Antibody Fv against a Bacillaceae anti-sigma factor antagonist, mutant by mutant

The starting design is an antibody Fv, one heavy and one light variable domain, sitting on an anti-sigma factor antagonist from Bacillaceae (possibly just one domain of it). Nothing here comes from the bench: the structures and every verdict on binding are computed, not measured. Residue numbers simply count along each chain.

Target: MNISVKLLQESTRVKGDITGEIDAFTAPILREKLAEINVTENLYIELNLKDVSYMDSTGLGVFVGFYKSVNASNGHLELTGLSSRLKRLFDITGLGEIMDIRTASEEVKIDETV

Starting design: VH: EVQLQQSGPVLVKPGASVKISCKASGYNLAYYYMHWVRQSNGKSLEWIGRILGLLSLTSYKHNFKDKASLTVDKSSSTAYMELHSLTSEDSAVYYCARSKLDYWGQGTTLTVSS VL: QAVVTQESALTTSPGETVTLTCRSSTGAGLTRLTVNWVQEKPDHLFTGLIAGAINRVPGVPARFSGSLIGDKAALTITGAQTEDEAIYFCALRYLTNYVFGGGTKLTVL

Predicted structure:
Amino acid sequence: MNISVKLLQESTRVKGDITGEIDAFTAPILREKLAEINVTENLYIELNLKDVSYMDSTGLGVFVGFYKSVNASNGHLELTGLSSRLKRLFDITGLGEIMDIRTASEEVKIDETV
Amino acid sequence: EVQLQQSGPVLVKPGASVKISCKASGYNLAYYYMHWVRQSNGKSLEWIGRILGLLSLTSYKHNFKDKASLTVDKSSSTAYMELHSLTSEDSAVYYCARSKLDYWGQGTTLTVSS
Amino acid sequence: QAVVTQESALTTSPGETVTLTCRSSTGAGLTRLTVNWVQEKPDHLFTGLIAGAINRVPGVPARFSGSLIGDKAALTITGAQTEDEAIYFCALRYLTNYVFGGGTKLTVL
Repeated sequence: MNISVKLLQESTRVKGDITGEIDAFTAPILREKLAEINVTENLYIELNLKDVSYMDSTGLGVFVGFYKSVNASNGHLELTGLSSRLKRLFDITGLGEIMDIRTASEEVKIDETV
Repeated sequence: EVQLQQSGPVLVKPGASVKISCKASGYNLAYYYMHWVRQSNGKSLEWIGRILGLLSLTSYKHNFKDKASLTVDKSSSTAYMELHSLTSEDSAVYYCARSKLDYWGQGTTLTVSS
Repeated sequence: QAVVTQESALTTSPGETVTLTCRSSTGAGLTRLTVNWVQEKPDHLFTGLIAGAINRVPGVPARFSGSLIGDKAALTITGAQTEDEAIYFCALRYLTNYVFGGGTKLTVL
């Protein structure tokens, strides 16, 4: 079981790519990597989960804890690229309505609409 | 049938504090952000803050950080906003609104008059 | 902070199609997650119309629809009715907070 977390932090934005499996063995690694983010006031954080093949309740707890810390600094956390299966883990617990979560099919930029 | 019922109009003197209630029915208050918004005398709506009972999260617009205090009582399904150190500039109609601004309370008129 | 711009007033007639627009001073960045439409009727009666740019709130008539067009969010009323005379606000979410537009007063003659 492995996890890769790549973070790019700019002054007002963080973009992260998370790859692999998130479970009880890898969740501490994810938590430590997310803690490296300098969470300043009004920070916008996008974490791309398109390459996350598995996640359990331990992994869900890491994202909930991080969401709370980001919101404490009036920041914003967006999770992107999720499969429908991973999205359901958030929905089962009621967090899908609370957290900003986009599946790959839901990514839409502003366009002219006919 | 989601309903948000707010407490009645309030007249107070400058320097006072007031607590406005918003009783929710038809859903579980803890699982949704409650937003607070005000409208002063023909002006646009101004967002004050939000609270989520499930995760014990609050967020405030910067200029309301020391003006407003948001709480939730899950047992009575009621959200509260306390406003402090009131001035005539705080005279407005105050609204609670559920997450995504889909359901609104009827408003509470606050008049601060010397 | 960002400024949200709406038409100040529009006039239409019963049966006509009218489109209200909303955009941010920070330019194009609107997504389905950030846009809401709210109606204010007389006596400070606020009702949610559209959540997430396109999703009608349950109970809202089908003549109301939301969309994203270029750098703008749009609220379209297809076949306006006299009871649609109201003030319409868009709300854009930036980080944790909403910023409201100034509202569009729709007159239906």

In the starting model the heavy chain covers a helix and a nearby loop of the target. Its L55 and L57 lie against the helix around V64, Y67, K68 and N71, Y33 hydrogen-bonds to Y67, and R50 hydrogen-bonds to N71. On the loop, L52 rests on I98 and K100 forms a salt bridge with E97. The light chain takes the strands next door: L33 sits on D100 and R102, R93 pairs with D100 and hydrogen-bonds to H76, L95 fills the space by N42, Y44 and H76, and T96 touches N74. Each mutant below is built on the best design so far and compared with it.

Introducing heavy-chain L57A/S59V into the binder is predicted to lower its affinity for the target by a large margin. L57 covers Y67, K68 and N71, while S59 only grazes N71 and N74. In the mutant, neither new residue settles into a placement the model can be trusted on. Alanine offers much less greasy surface than leucine, which may be the problem, but the two swaps come together and can't be separated. The starting design stays the best.

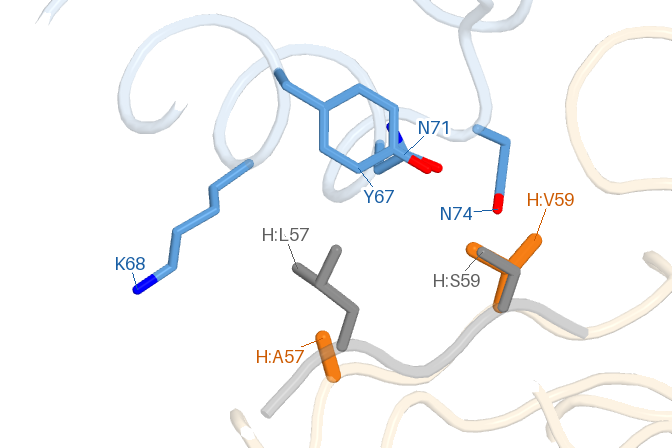
Heavy-chain L57A/S59V laid onto the earlier design's pose, with the old side chains in gray, the new ones in orange and target residues Y67, K68, N71 and N74 in blue. Throughout, dashed lines are the polar contacts of just the one model drawn; some don't hold up in repeat predictions, and the text doesn't count them.

Introduced into this binder, light-chain A28L is a neutral change for predicted binding. Neither the alanine nor the leucine has a lasting contact with the target. The modelled pose does shift, and heavy-chain L55 loses V64 and K68 while light-chain R93 loses its hydrogen bond to H76. Why those losses cost nothing overall isn't clear from the contacts. The swap is not carried forward.

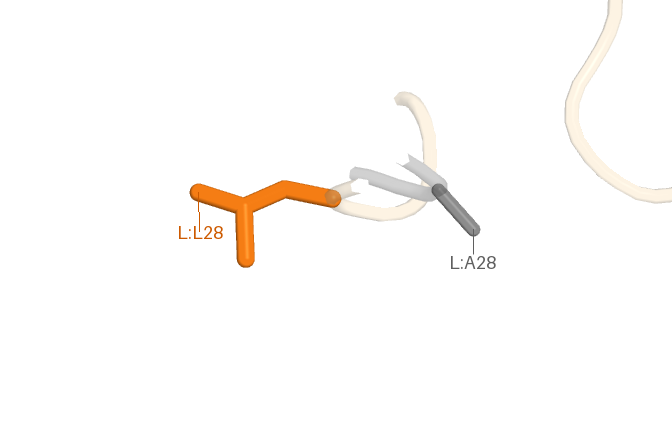
Light-chain A28L, with the old binder laid onto the new pose and no target residue close enough to be drawn.

Heavy-chain Y32H/light-chain T96I comes out as affinity-enhancing in the predictions, by a plain margin. Heavy-chain position 32 has no steady contact before or after. Light-chain position 96 touches the target's N74 both times, and isoleucine brings more nonpolar surface to that spot than threonine, which may help. The pair is never split, though, so neither swap can claim the gain. Both are carried forward.

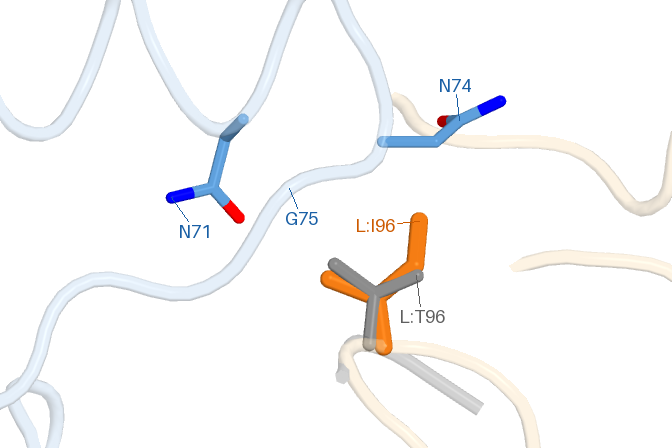
Light-chain T96I beside target residues N71, N74 and G75.

When light-chain T31E is modelled, the complex with the target is essentially unaffected. T31 only brushes the target's E112, and E31 has no steady contact at all. Glutamate adds a negative charge close to acidic residues, so it has no obvious partner here, and the contact given up was slight to begin with. The best design so far keeps T31.

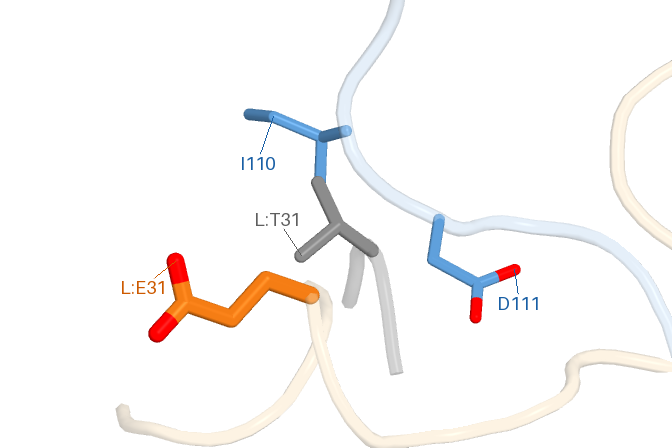
Light-chain T31E, with the old binder laid onto the new pose, near target residues I110 and D111.

In comparison to the best design so far, the binder carrying light-chain T34Y shows a plain predicted gain in affinity for the target. T34 has no steady contact. Y34 lies against H76 and hydrogen-bonds to E78, and the whole pose shifts a little. A likely reason is that tyrosine supplies both an aromatic ring and a polar hydroxyl where threonine was too small to reach. T34Y is carried forward.

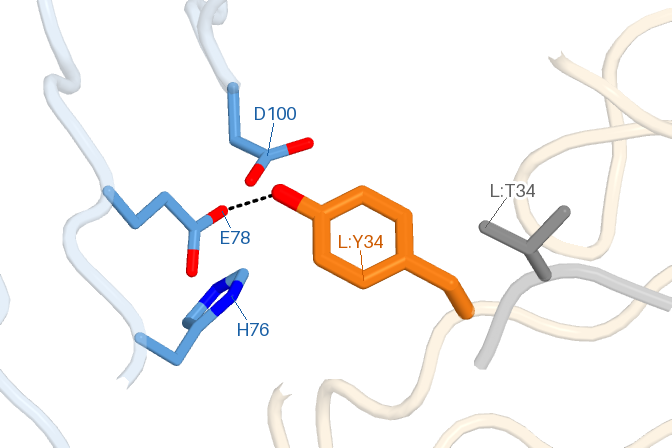
Light-chain T34Y with target residues H76, E78 and D100.

Introducing heavy-chain L29I into the binder is predicted to keep its affinity for the target about where it was. Position 29 has no steady contact with either side chain, and the two are nonpolar and equal in size, so a small effect is unsurprising. The pose moves somewhat, and light-chain R32 comes to rest on the target's I110, with no visible benefit. L29 stays.

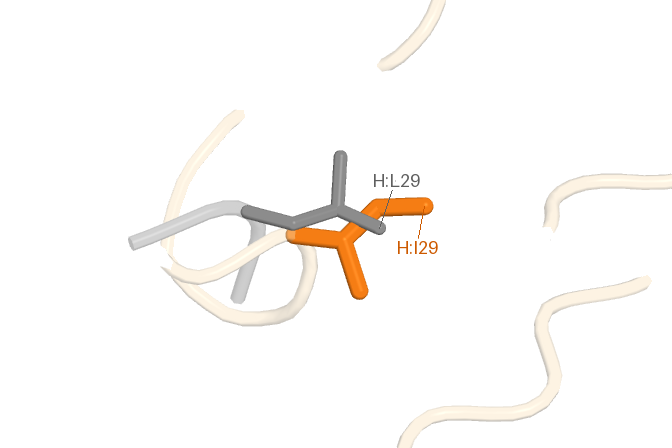
Heavy-chain L29I, with no target residue close enough to be drawn.

Introduced into this binder, heavy-chain K100A/light-chain R93K is a large predicted setback for binding. K100 loses its salt bridge with E97, since alanine has no charge to offer. R93 loses its salt bridge with D100, and K93 merely skims H76. Light-chain Y34 also comes away from H76. Two charged contacts vanish at once, which probably explains the drop, but this mutant can't say how much each one matters. Neither swap is kept.

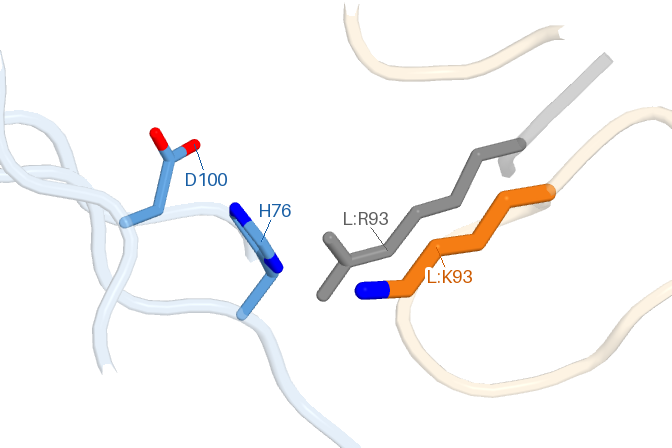
Light-chain R93K with target residues H76 and D100.

Light-chain R32Y is annotated as affinity-enhancing by the predictions, again by a plain margin. This one is less intuitive: R32 lightly touches the target's E107, an oppositely charged residue, and Y32 has no steady contact. The gains appear next door, where L33 now reaches I110 and Y34 now lies against E78. The swap may help indirectly, by letting its neighbors settle better, but that is a guess from the contacts. R32Y is carried forward.

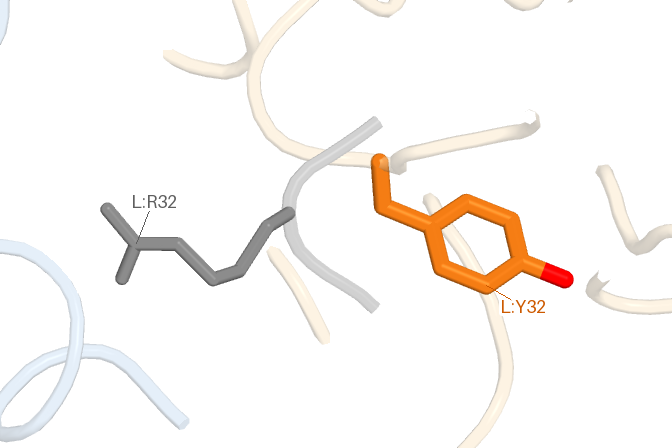
Light-chain R32Y, with the old binder laid onto the new pose and no target residue close enough to be drawn.

When light-chain L95S is modelled, the complex with the target is strongly destabilized. L95 sits against N42, Y44 and H76, and its backbone hydrogen-bonds to H76. S95 swaps all that for one side-chain hydrogen bond to the backbone of N74. Elsewhere, heavy-chain Y33 gains I98 and heavy-chain L55 loses V64. The likely reason is that serine is too small and polar to replace leucine's nonpolar contact. L95 stays.

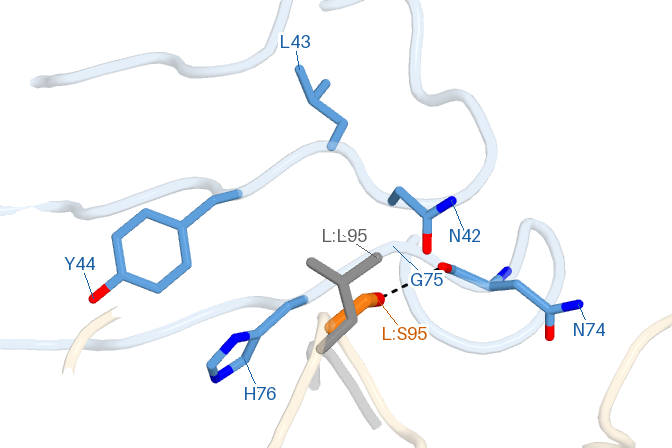
Light-chain L95S with target residues N42, L43, Y44, N74, G75 and H76.

In comparison to the best design so far, the binder carrying light-chain I96V shows no real change in predicted affinity for the target. Both side chains rest on N74. Valine is only slightly smaller than isoleucine and just as nonpolar, so this spot seems not to notice the difference. I96 stays in the design.

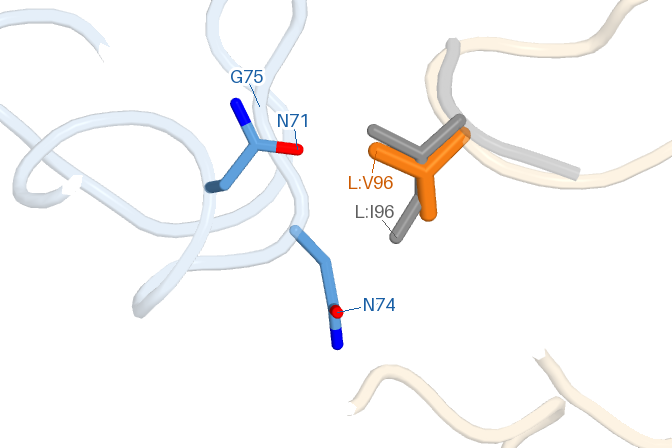
Light-chain I96V with target residues N71, N74 and G75.

Introducing heavy-chain L54F/L55I into the binder is predicted to lower its affinity for the target by a large margin. L54 lightly touches L95 and I98 of the target, and F54 settles on I98. L55 covers V64, Y67 and K68; I55 keeps the last two, adds a backbone hydrogen bond to K68, and loses V64. Heavy-chain L57 also lets go of K68, and light-chain Y34 of E78. The changed side-chain shapes may disturb a close fit, but the pair can't be untangled. Both leucines stay.

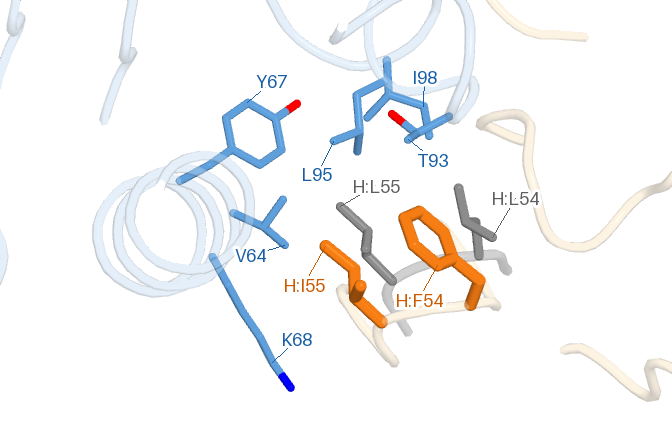
Heavy-chain L54F/L55I with target residues V64, Y67, K68, T93, L95 and I98.

Introduced into this binder, light-chain Y34H is a large predicted setback for binding. Y34 lies against H76, E78 and D100 and hydrogen-bonds to E78. H34 has only glancing contact with those three, and L33 loses I110. Histidine is aromatic and polar too, but its smaller side chain probably can't cover the same ground. Y34 stays.

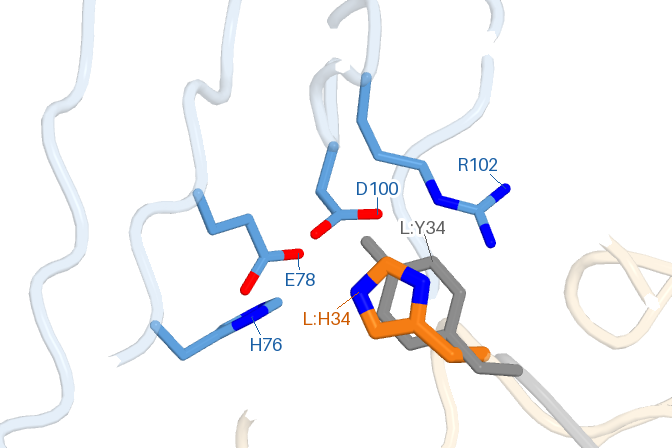
Light-chain Y34H with target residues H76, E78, D100 and R102.

Light-chain R93K, now on its own, is annotated as strongly affinity-reducing by the predictions. The salt bridge with D100 goes, K93 just grazes H76, and Y34 no longer lies against E78. Both side chains carry a positive charge, so charge alone doesn't seem to be enough; arginine's larger charged group may suit D100 better. This shows that R93K is harmful without any change at heavy-chain K100. R93 stays.

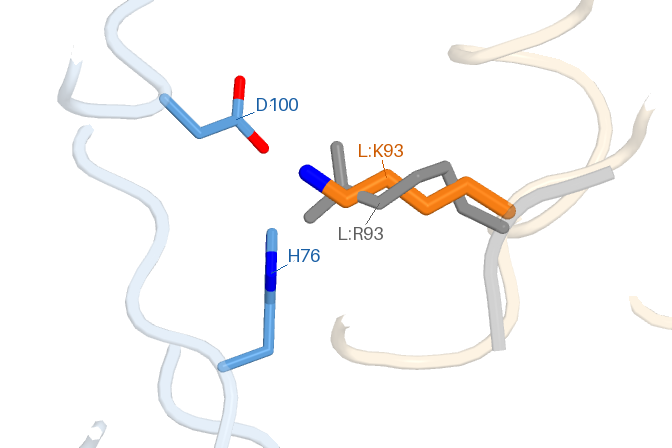
Light-chain R93K with target residues H76 and D100.

When light-chain Y34F is modelled, the complex with the target is strongly destabilized. F34 still lies against H76 and D100, but both the hydrogen bond to E78 and the contact with that residue are gone. Phenylalanine is tyrosine without the hydroxyl, so the likely lesson is that the ring alone won't do next to an acidic residue. Y34 stays.

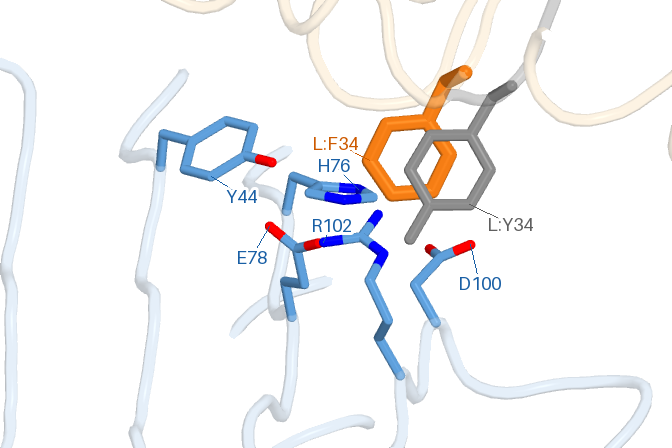
Light-chain Y34F with target residues Y44, H76, E78, D100 and R102.

In comparison to the best design so far, the binder carrying heavy-chain K100G/light-chain Y34N shows a large predicted loss of affinity for the target. K100 holds E97 through a salt bridge, and Y34 has its hydrogen bond to E78 plus contacts with H76, E78 and D100. For G100 and N34 the model gives no placement worth trusting. Glycine has no side chain to bridge with and asparagine has no ring, so either could hurt, and the share of each is unknown. Neither is kept.

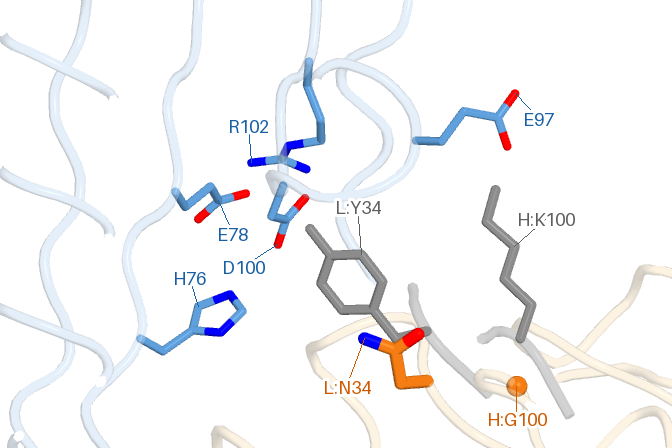
Heavy-chain K100G/light-chain Y34N with target residues H76, E78, E97, D100 and R102.

Introducing heavy-chain Y31S/Y33K into the binder is predicted to lower its affinity for the target by a large margin. Y31 has only light contacts around T93, G94 and I98, and S31 is much the same. Y33 gives up its hydrogen bond to Y67, while K33 rests on I98 and forms a salt bridge with D100. Several neighbors shift: L55 loses V64, and light-chain L33 and Y34 lose R102 and D100. The new salt bridge evidently doesn't make up for the rest, though the pair hides which swap does the damage. Both tyrosines stay.

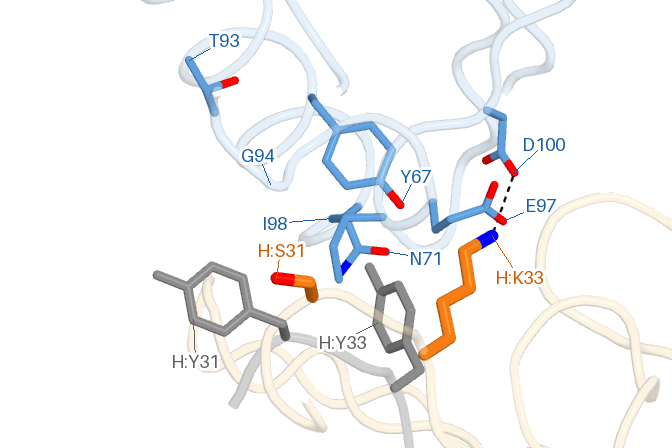
Heavy-chain Y31S/Y33K with target residues Y67, N71, T93, G94, E97, I98 and D100.

Introduced into this binder, heavy-chain L52M is a plain predicted setback for binding. M52 still rests on I98, just as L52 does, and H32 and Y33 even pick up E97 and I98. The contacts don't explain the loss. Methionine's greater flexibility is one possible cause. L52 stays.

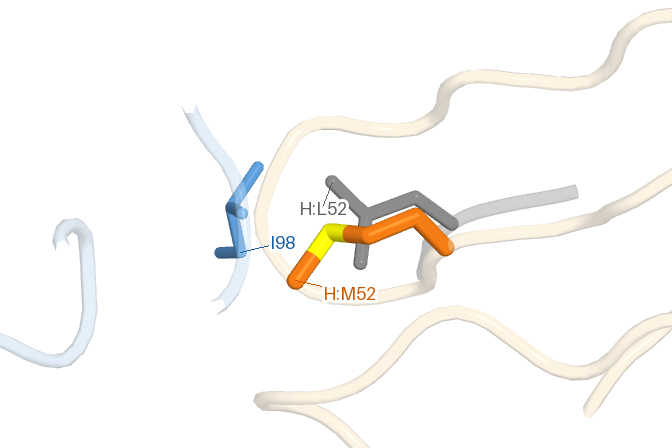
Heavy-chain L52M with target residue I98.

So the best design overall is the starting Fv plus heavy-chain Y32H and light-chain T96I, T34Y and R32Y. It is predicted to bind far better than the start, and its modelled interface is a confident one.

Final design: VH: EVQLQQSGPVLVKPGASVKISCKASGYNLAYHYMHWVRQSNGKSLEWIGRILGLLSLTSYKHNFKDKASLTVDKSSSTAYMELHSLTSEDSAVYYCARSKLDYWGQGTTLTVSS VL: QAVVTQESALTTSPGETVTLTCRSSTGAGLTYLYVNWVQEKPDHLFTGLIAGAINRVPGVPARFSGSLIGDKAALTITGAQTEDEAIYFCALRYLINYVFGGGTKLTVL

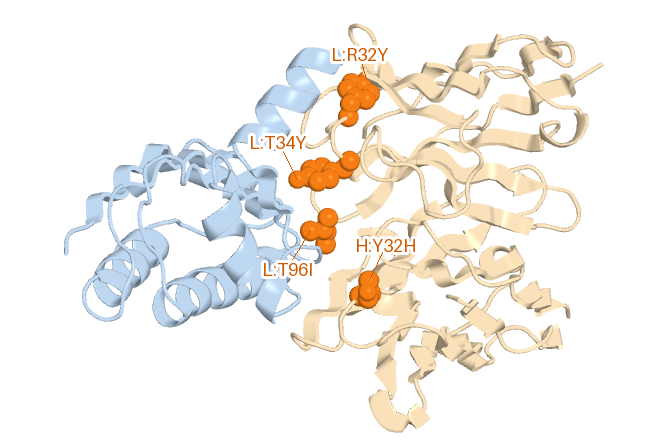
The whole final complex, with the target in pale blue, the binder in pale orange and the side chains that differ from the start as orange spheres.

What does this target want from a binder? On the strands, the predictions favor a light-chain tyrosine at 34, with its ring by H76 and D100 and its hydroxyl near E78. Threonine, histidine and phenylalanine all do worse there, and asparagine fails in company. They favor arginine at light-chain 93 for D100, and lysine is no substitute. Light-chain 95 wants a nonpolar leucine rather than a small polar serine, and 96 takes isoleucine or valine equally well beside N74.

On the helix and the I98 loop, the predictions favor leucine over methionine at heavy-chain 52. Keeping leucine at 54, 55 and 57, tyrosine at 31 and 33, and lysine at 100 opposite E97 looks wise, but with less certainty, because those positions only change in pairs. Heavy-chain 29 and light-chain 28 and 31 tolerate the swaps tried, so they offer little leverage. Light-chain 32 does better as tyrosine than arginine, even with E107 nearby.

What to avoid, as far as the predictions go, is trimming the nonpolar contact at light-chain 95, dropping the hydroxyl at 34, or assuming that a matching charge is enough at 93.